Target, an archaeal radical SAM core domain-containing protein: MVKFVDLLLTRIKPNCAVWEITLKCNSRCIHCGSDAGLARSAELSTNEALRLVKDLKSCGYKGVALMGGEPLLRDDWYDIAKEVKNQKMQLSIITNGLNLDKYIQEVKELKTDCISLSLDGGKAETHDYLRGIRGSFDKTIKLIYLLRKEHLPVSVITSVSKINFKEINMIKKTLTDMNVAWQIQLAVPIGRFRKELVISREEYYTLALFIAINHKKYSYRRLPLIGAHCFGYFSRFIPNLGLNPWIGCQAGHSVLGIQSNGNIKGCLTLPDEFIEGNIRKESLNNILKRLKIKRYPLRNFCQQCDISDDCKGGCTGTSLAFKSFKNPYCLRAIENGFLNYNPMPINRRIDSTLSKLNNIFNL

Starting design, an 80-residue minibinder: MSEEVYEDLLLFLSIFSDYPKFRKIKKKLEELFKKGKLSKEFFRELAEIFADYEDNDEFYDLLLAFIYLVGYEEIEEQKD

Modelled complex:
């Protein structure tokens, strides 16, 4: 059997650029953080994009993740991807999969290091609703089988919201033994995603536990599972949930966000007010010099936290997406809240439990 | 409950094994998990275990939420 974990680990190297090559998309996902649909008015030309690939290599990048809207809708996506490989960088393609069956030979010829597909439901109804495309669940499942038959490395990404939270274990069962990796991330209130559909802090912590437990069960072969950087907070109980130990947010350091019009920011999740420069106006190297010295102030909770020097405040992009909240997601902050004892009378505890169970059993 | 859900619940307990207030109820929880379908009686016994110990209500709510997450399909089957 091919060492599946080794194939996936080859796609994850430090100094990776995440590049929105177009904002054009053929899907209207409810949780789209970039509100993708129409191309930007001034997207990079082919020649500008090929030059940027060379500049990324010269600046020390080891990999490029092509995404977007839908990267396969950009006519010259193959030329860009080929140049990434010509520069001996790792190539990842993050796609909704709708056009991928047309390009299986191209992604094989490129020796693509990882293809990432979205699976957002345990049932077709849920996935298709979230993605805005009927039939996309079944197509995604068929594509996973096709890609794995072709020995292409596959990672599956799930964006969790109140809509699909209850189905996460069903998604696990679907992906187990399909020879894929699985990354779980939060749907955060940027772009099209509505704040009301964000999971609760209790649901977030429950999801972190789910990831940790499945790390213990699948750490070697059956389903490599990680949390995205939105789980990059330290916990009193929960071990590291990512591929690598958390060393603080890497936006503008080992991670770079590139918009399709040449705007550079530390991470694509950051608001546009954090655009540092544009590659049409100055060299990438000069922009990176400013990004690498940029620091974000710790928030009030982090200023008093005894591990803030190690954690460095968690994921900046997630924190800024919840800027209207005073207590963003943080495993340790949640733990401080529930480790304080507030007993309720025994009869009220039993009644509260039975009320919760009635809601579960009546669903 | 399925062997997968049972294993998940035991792994949940292992994550909190060093939490001192939890040790007093860990054995009772393990005994409950061995008995059980995820029935109304299971959840009543769960509530009674926590009612006998002056532990954090939010820890109990966390366990309940986790059982719901991993056991959702089996809980739905009990409605029939």
């Amino acid at each position: 059997m091919v060492k599946f974990v080794d194939l996936l680990l080859t796609r994850i190297k430090p100094n990776c650029a995440v590049w929105e090559i177009t904002l054009k998309c053929n899907s209207r996902c409810i949780h789209c953080g970039s509100d993708a649909g129409l191309a930007r008015s001034a997207e990079l030309s082919t020649n500008e994009a090929l030059r940027l690939v060379k500049d990324l290599k010269s600046c020390g990048y080891k990999g490029v993740a092509l995404m977007g809207g839908e990267p396969l809708l950009r006519d010259d996506w193959y030329d860009i991807a080929k140049e990434v490989k010509n520069q001996k960088m790792q190539l990842s393609i993050i796609t909704n999969g709708l056009n991928l069956d047309k390009y299986i030979q191209e992604v094989k010829e490129l020796k693509t290091d990882c293809i990432s597909l979205s699976l957002d439901g345990g049932k077709a109804e849920t996935h298709d609703y979230l993605r805005g495309i009927r039939g996309s669940f079944d197509k995604t499942i068929k594509l996973i089988y096709l890609l794995r038959k072709e020995h292409l490395p596959v990672s599956v990404i799930t964006s969790v919201s109140k809509i699909n939270f209850k189905e996460i274990n069903m998604i696990k069962k679907t992906l187990t033994d399909m020879n894929v990796a699985w990354q779980i991330q939060l749907a955060v209130p940027i772009g099209r995603f509505r704040k009301e559909l964000v999971i609760s802090r209790e649901e977030y912590y429950t999801l972190a536990l789910f990831i940790a437990i499945n790390h213990k069960k699948y750490s070697y072969r059956r389903l490599p599972l990680i949390g995205a950087h939105c789980f990059g907070y330290f916990s009193r109980f929960i071990p590291n949930l990512g591929l690598n130990p958390w060393i603080g947010c890497q936006a503008g350091h080992s991670v770079l966000g590139i918009q399709s019009n040449g705007n550079i920011k530390g991470c694509l999740t950051l608001p546009d007010e954090f655009i540092e420069g544009n590659i049409r106006k100055e060299s990438l190297n000069n922009i990176l010099k400013r990004l690498k010295i940029k620091r974000y102030p710790l928030r009030n909770f982090c200023q008093q936290c005894d591990i803030s020097d190690d954690c460095k405040g968690g994921c900046t992009g997630t924190s800024l997406a919840f800027k209207s909240f005073k207590n963003p997601y943080c495993l340790r902050a949640i733990e401080n809240g529930f480790l304080n004892y507030n007993p309720m009378p025994i009869n009220r505890r039993i009644d509260s439990t039975l009320s919760k169970l009635n809601n579960i059993f009546n669903l | 409950m399925s062997e997968e859900v049972y294993e998940d619940l035991l792994l949940f307990l292992s994550i909190f094994s060093d939490y001192p207030k939890f040790r007093k109820i860990k054995k009772k929880l393990e005994e409950l998990f061995k008995k059980g379908k995820l029935s109304k009686e299971f959840f009543r016994e769960l509530a009674e275990i926590f009612a006998d110990y002056e532990d954090n209500d939010e820890f109990y709510d966390l366990l309940l939420a986790f059982i719901y997450l991993v056991g959702y399909e089996e809980i739905e089957e009990q409605k029939d």

The target site centred on hydrophobic F165, I168, L209, F210 and I213, bordered by lysines and by loops bearing F237 and F338. The binder met it mainly through helices 1 and 4. All structures and binding changes were computed, and none was checked by experiment. Each step was compared with the working design, the best so far; all swaps were in the binder.

## Step 1: F16→M, A65→T, Q78→N

F16 in helix 1 rested on target L209 and F237; in helix 4, A65 grazed target T206 and Q78 met F361. Carrying these swaps, the binder was predicted to bind like the working design, and they were dropped. M16 lost target F237 and N78 loosened from F361, while T65 packed against target F165, E203 and T206. Gains and losses may have cancelled.

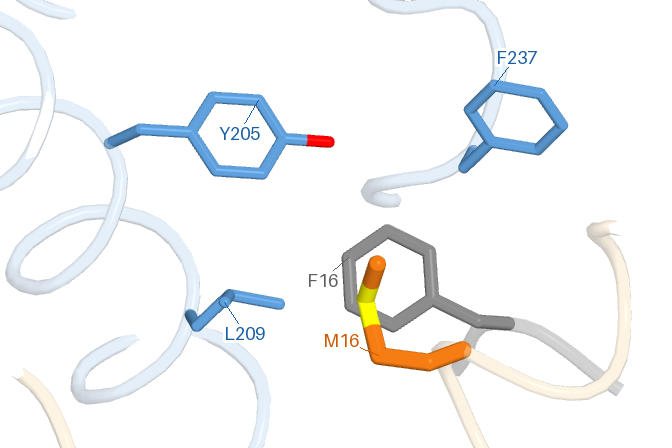
Binder F16→M (old side chain gray, new orange) beside target Y205, L209 and F237 (blue). Throughout, dashed lines are the polar contacts of just the one model drawn; only those that persist from model to model count as bonds in the text.

## Step 2: L38→K, L62→I, L69→S

Loop residue L38 brushed target F361. In helix 4, L62 contacted target Y205, L209 and F338, and L69 sat among target F165, I168, T206 and F210. The set was a heavy loser in predicted binding. No reliable pose emerged, but small, polar serine plausibly suited that hydrophobic pocket poorly.

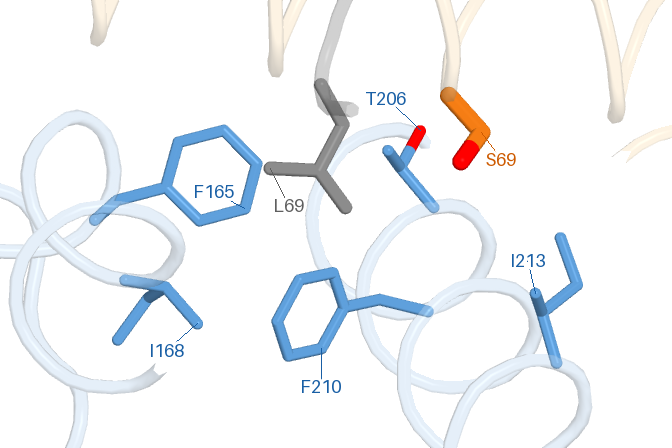
Binder L69→S with target F165, I168, T206, F210 and I213.

## Step 3: F16→L, L69→N

These swaps replaced the ring on target L209 and F237 and the pocket leucine. Introducing them sharply lowered predicted affinity. The binder could not be placed confidently; burying asparagine's polar amide may have been costly, although neither swap was tested alone.

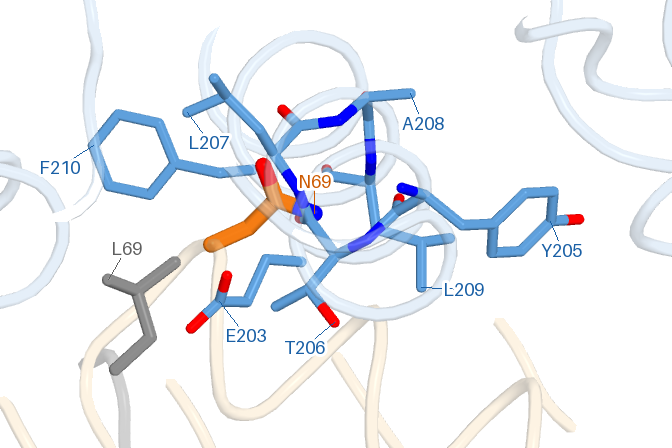
Binder L69→N, laid onto the earlier pose, near target T206, L209 and F210.

## Step 4: Y72→W, E76→M, Q78→F

Late in helix 4, Y72 lay against target K166, E76 skimmed target I360 and Q78 touched target F361. Computed affinity was far lower than the working design's. The pose was uncertain, leaving no contacts to explain why the added hydrophobic bulk failed.

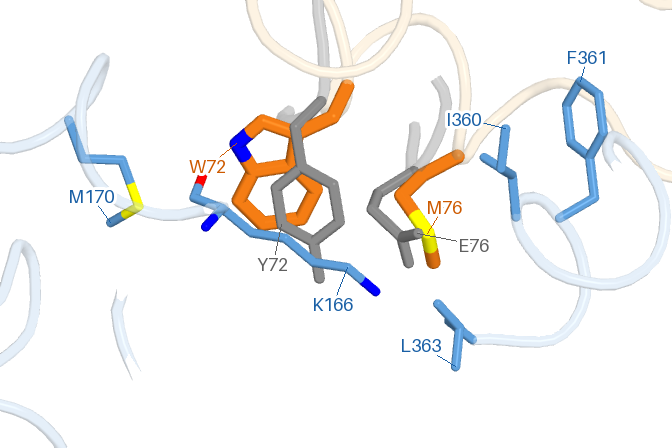
Binder Y72→W and E76→M, laid onto the earlier pose, with target K166, M170, I360 and F361.

## Step 5: E7→R, K21→Y

E7 in helix 1 leaned on target K217, and K21 in helix 2 just reached target L339. With both swaps, modelled binding resembled that of the working design, which stayed unchanged. The pose shifted and neither new residue held a steady contact, suggesting that the original contacts were dispensable.

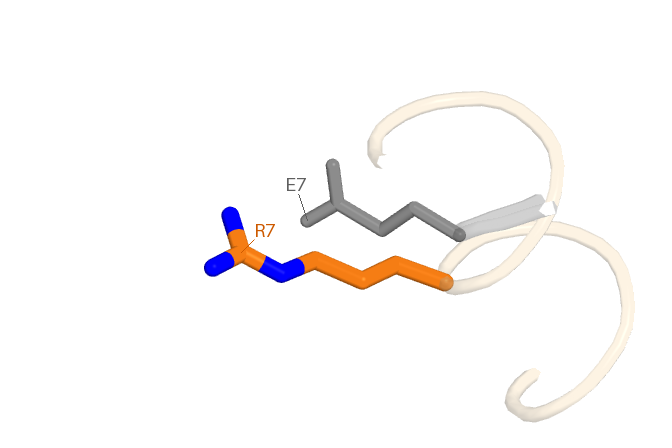
Binder E7→R, with the old binder laid onto the new pose and no target residue near enough to draw.

## Step 6: F43→Y, V70→A

F43 in helix 3 touched target L357, while V70 in helix 4 made a backbone hydrogen bond to target N169. The pair was a predicted loser for binding. Without a dependable pose, the effects of the added hydroxyl and the smaller side chain remained unresolved.

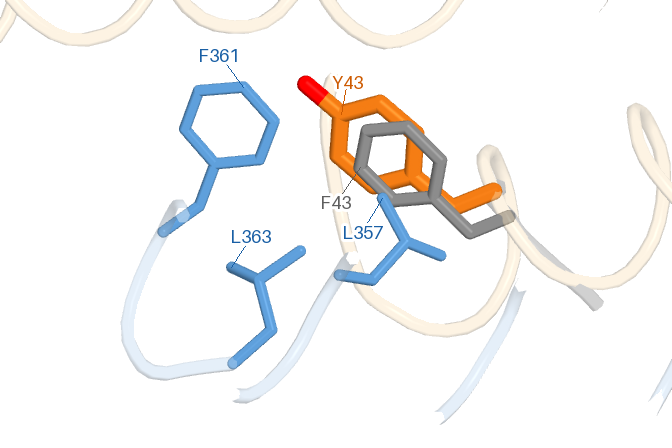
Binder F43→Y with target L357, F361 and L363.

## Step 7: V70→L, E76→D

V70 bonded to target N169 through its backbone, and E76 lightly touched target I360. Introducing these conservative swaps lowered expected affinity. The model gave no trustworthy placement, so the cause was unclear.

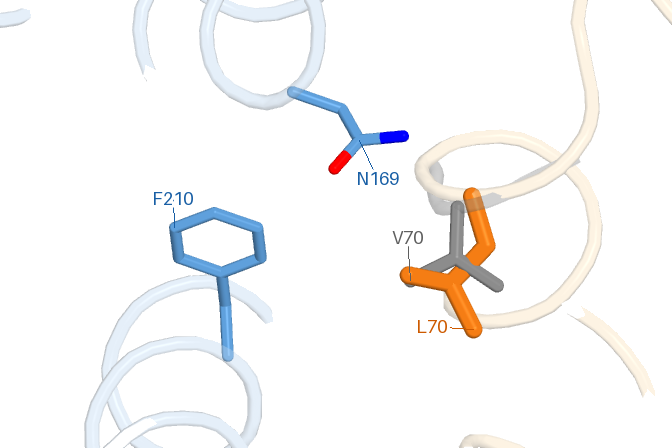
Binder V70→L with target N169 and F210.

## Step 8: F16→M, N56→L

F16 contacted target L209 and F237; loop residue N56 lay against target F338 and hydrogen-bonded to its backbone. Predicted affinity was similar, and neither swap was kept. M16 retained only target L209 and L56 had no stable contact. Binder D18 now reached target F237, perhaps compensating.

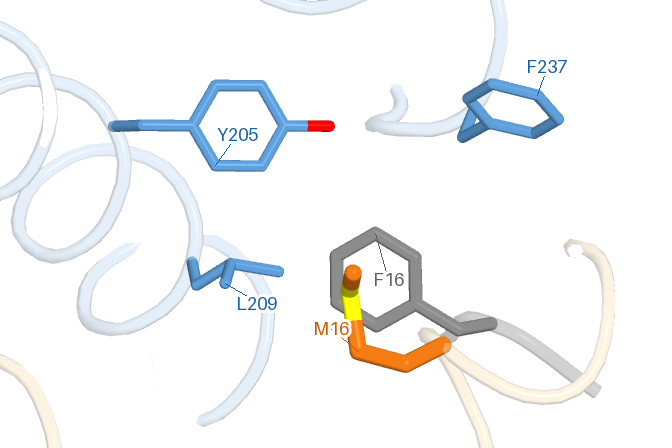
Binder F16→M with target Y205, L209 and F237.

## Step 9: A47→L, N56→A, L69→W

A47 in helix 3 had no regular target partner, N56 held target F338, and L69 occupied the pocket. Carrying these swaps, the binder was predicted to bind worse. Its position was unresolved, though tryptophan may have been too large for the pocket.

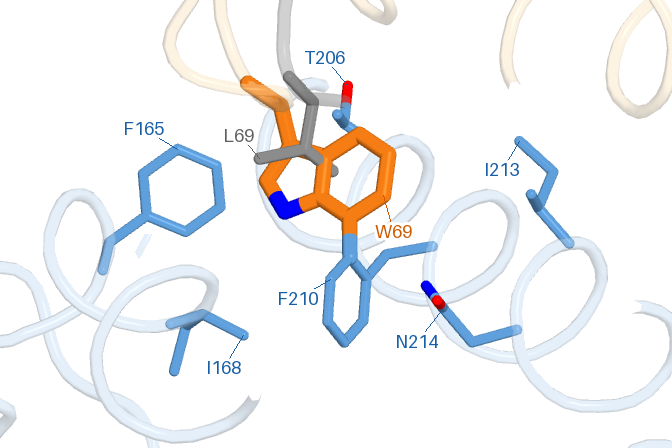
Binder L69→W with target F165, I168, T206 and F210.

## Step 10: K40→F, E54→M, I75→Q

K40 in helix 3 grazed target N358, loop residue E54 made no lasting contact, and I75 in helix 4 rested on target F361. This combination lost ground in computed binding, so the starting sequence remained the working design. No pose was reliable; making position 75 polar was one possible cause.

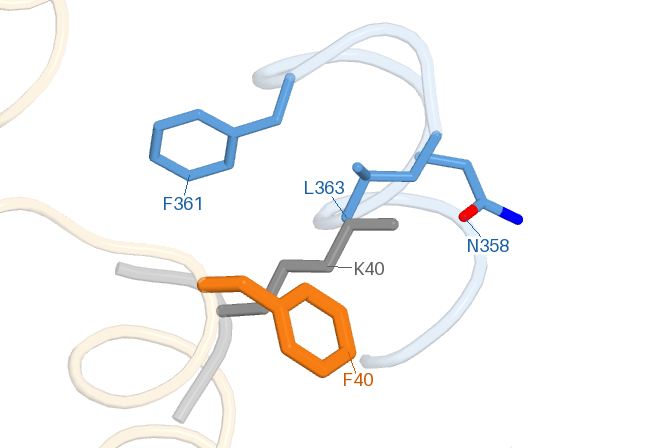
Binder K40→F with target N358, F361 and L363.

## Step 11: E4→D, A65→T

E4 in helix 1 only brushed target K173 and K217, as A65 did target T206. Introducing the pair greatly raised predicted affinity, and this became the working design. D4 formed a salt bridge and a backbone hydrogen bond with target K217, while T65 packed against target F165, E203 and T206. Binder F43 gained target F361, L62 lost target F338, and D61 came near the like-charged target E202.

The shorter acid probably anchored helix 1, while threonine filled space that alanine left open. T65 had made the same contacts in step 1 without a net gain, hinting at a role for D4, but neither swap was isolated.

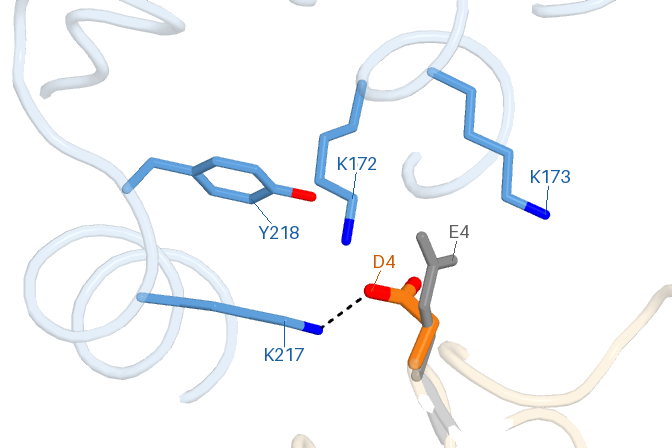
Binder E4→D with target K172, K173, K217 and Y218.

## Step 12: D57→K, E58→G, D61→N

Early in helix 4, D57 formed a salt bridge with target R349. E58 touched target G337 and F338, hydrogen-bonding to the latter's backbone. D61 paired with target K356 but sat close to E202. Predicted affinity was higher, and all three swaps were carried forward.

K57 lay against target Y341, G58 barely reached target F338 and Y341, and N61 only grazed target E202. Relief of charge repulsion may have outweighed the lost salt bridges and hydrogen bond, although no single swap could be credited.

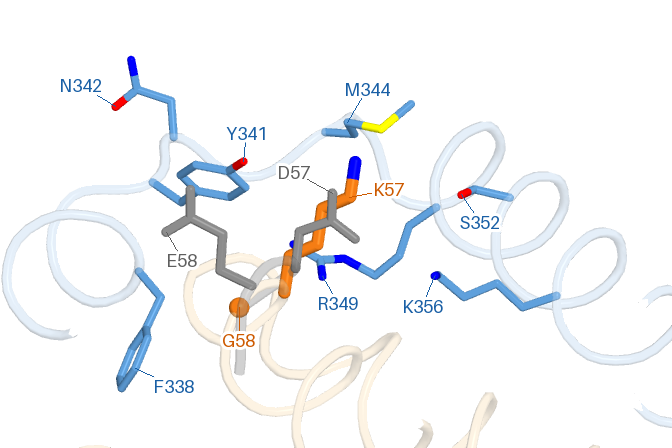
Binder D57→K and E58→G with target F338, Y341, R349 and K356.

## Step 13: A51→G, E54→P, L69→N

A51 in helix 3 skimmed target I346, E54 now touched target P343, and L69 filled the pocket. With these swaps, modelled binding was weaker than the working design's. G51 and P54 made no steady contacts, and N69 kept only target F165, consistent with a pocket that preferred a nonpolar occupant.

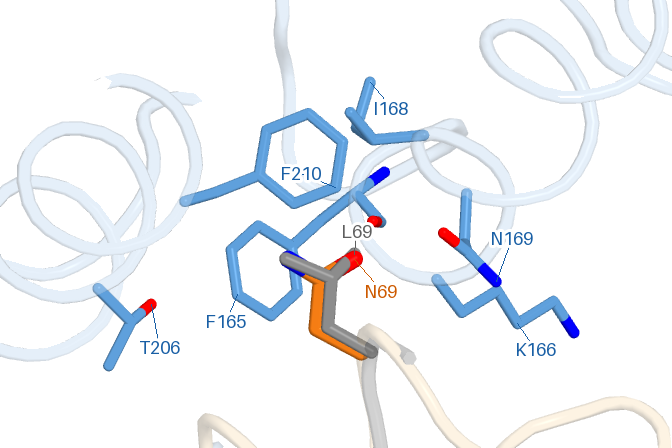
Binder L69→N with target F165, I168, T206 and F210.

## Step 14: E7→T, R44→P

E7 leaned on target K217, while R44 in helix 3 had no consistent target contact. The pair was a major loser in predicted binding. The pose shifted and T7 scarcely reached K217. Because position 7 had tolerated arginine in step 5, disruption of helix 3 by proline was the likelier cause.

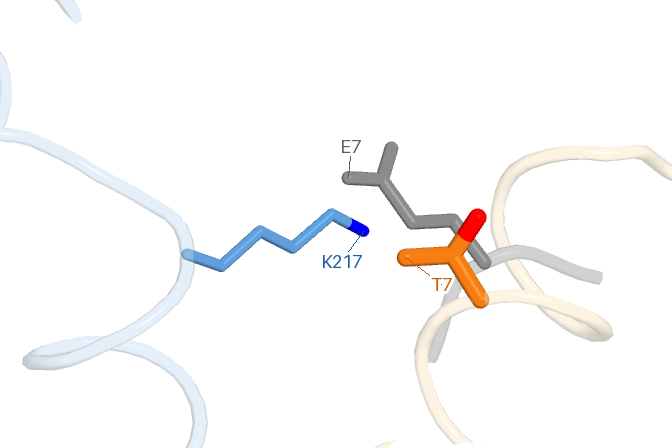
Binder E7→T beside target K217, with the old binder laid onto the new pose.

## Step 15: I15→F, G58→E, L69→I

I15 in helix 1 sat on target L209, I213 and F237, G58 brushed target F338 and Y341, and L69 held the pocket. Introducing these swaps greatly lowered computed affinity. In a shifted pose, F15 lost target I213 but reached A212, K216 and P239; E58 met target G337; and I69 missed target F210. Binder D4 also lost its backbone hydrogen bond. The larger ring or isoleucine's different branching may have unseated the binder.

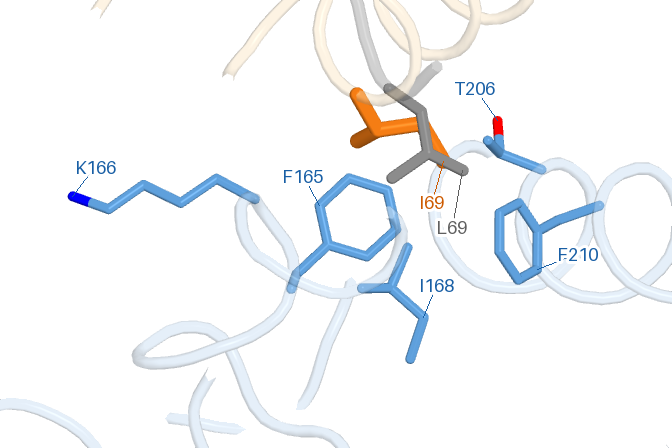
Binder L69→I with target F165, I168, T206 and F210.

## Final design

The best design came from step 12 and was predicted to bind far better than the start. It carried E4→D, D57→K, E58→G, D61→N and A65→T.

Final sequence: MSEDVYEDLLLFLSIFSDYPKFRKIKKKLEELFKKGKLSKEFFRELAEIFADYEDNKGFYNLLLTFIYLVGYEEIEEQKD

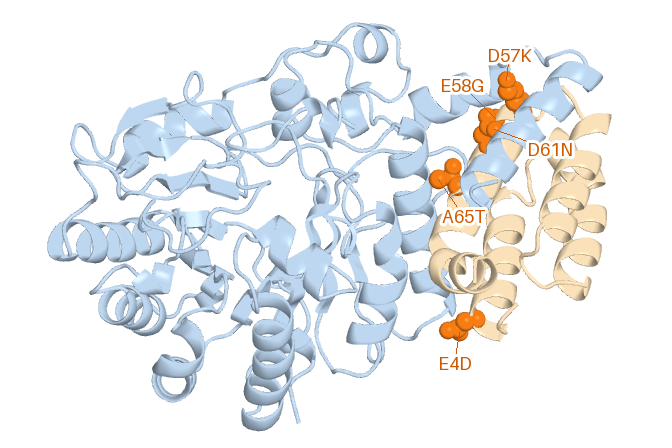
The final complex, with the target pale blue, the binder pale orange and side chains differing from the start as orange spheres.

The predictions favored a hydrophobic core, with binder L11, F12, I15, F16, L62 and F66 covering the patch around target L209 and I213. They favored leucine at 69, since every variant with serine, asparagine, tryptophan or isoleucine there fared worse, always alongside other swaps. The best design placed threonine at 65 beside that pocket, acids at 4, 8 and 73 against target K217, K172 and K173, and non-acidic residues at 57, 58 and 61. The likely things to avoid were an acid near target E202, proline within helix 3, and extra bulk at position 15 or late in helix 4.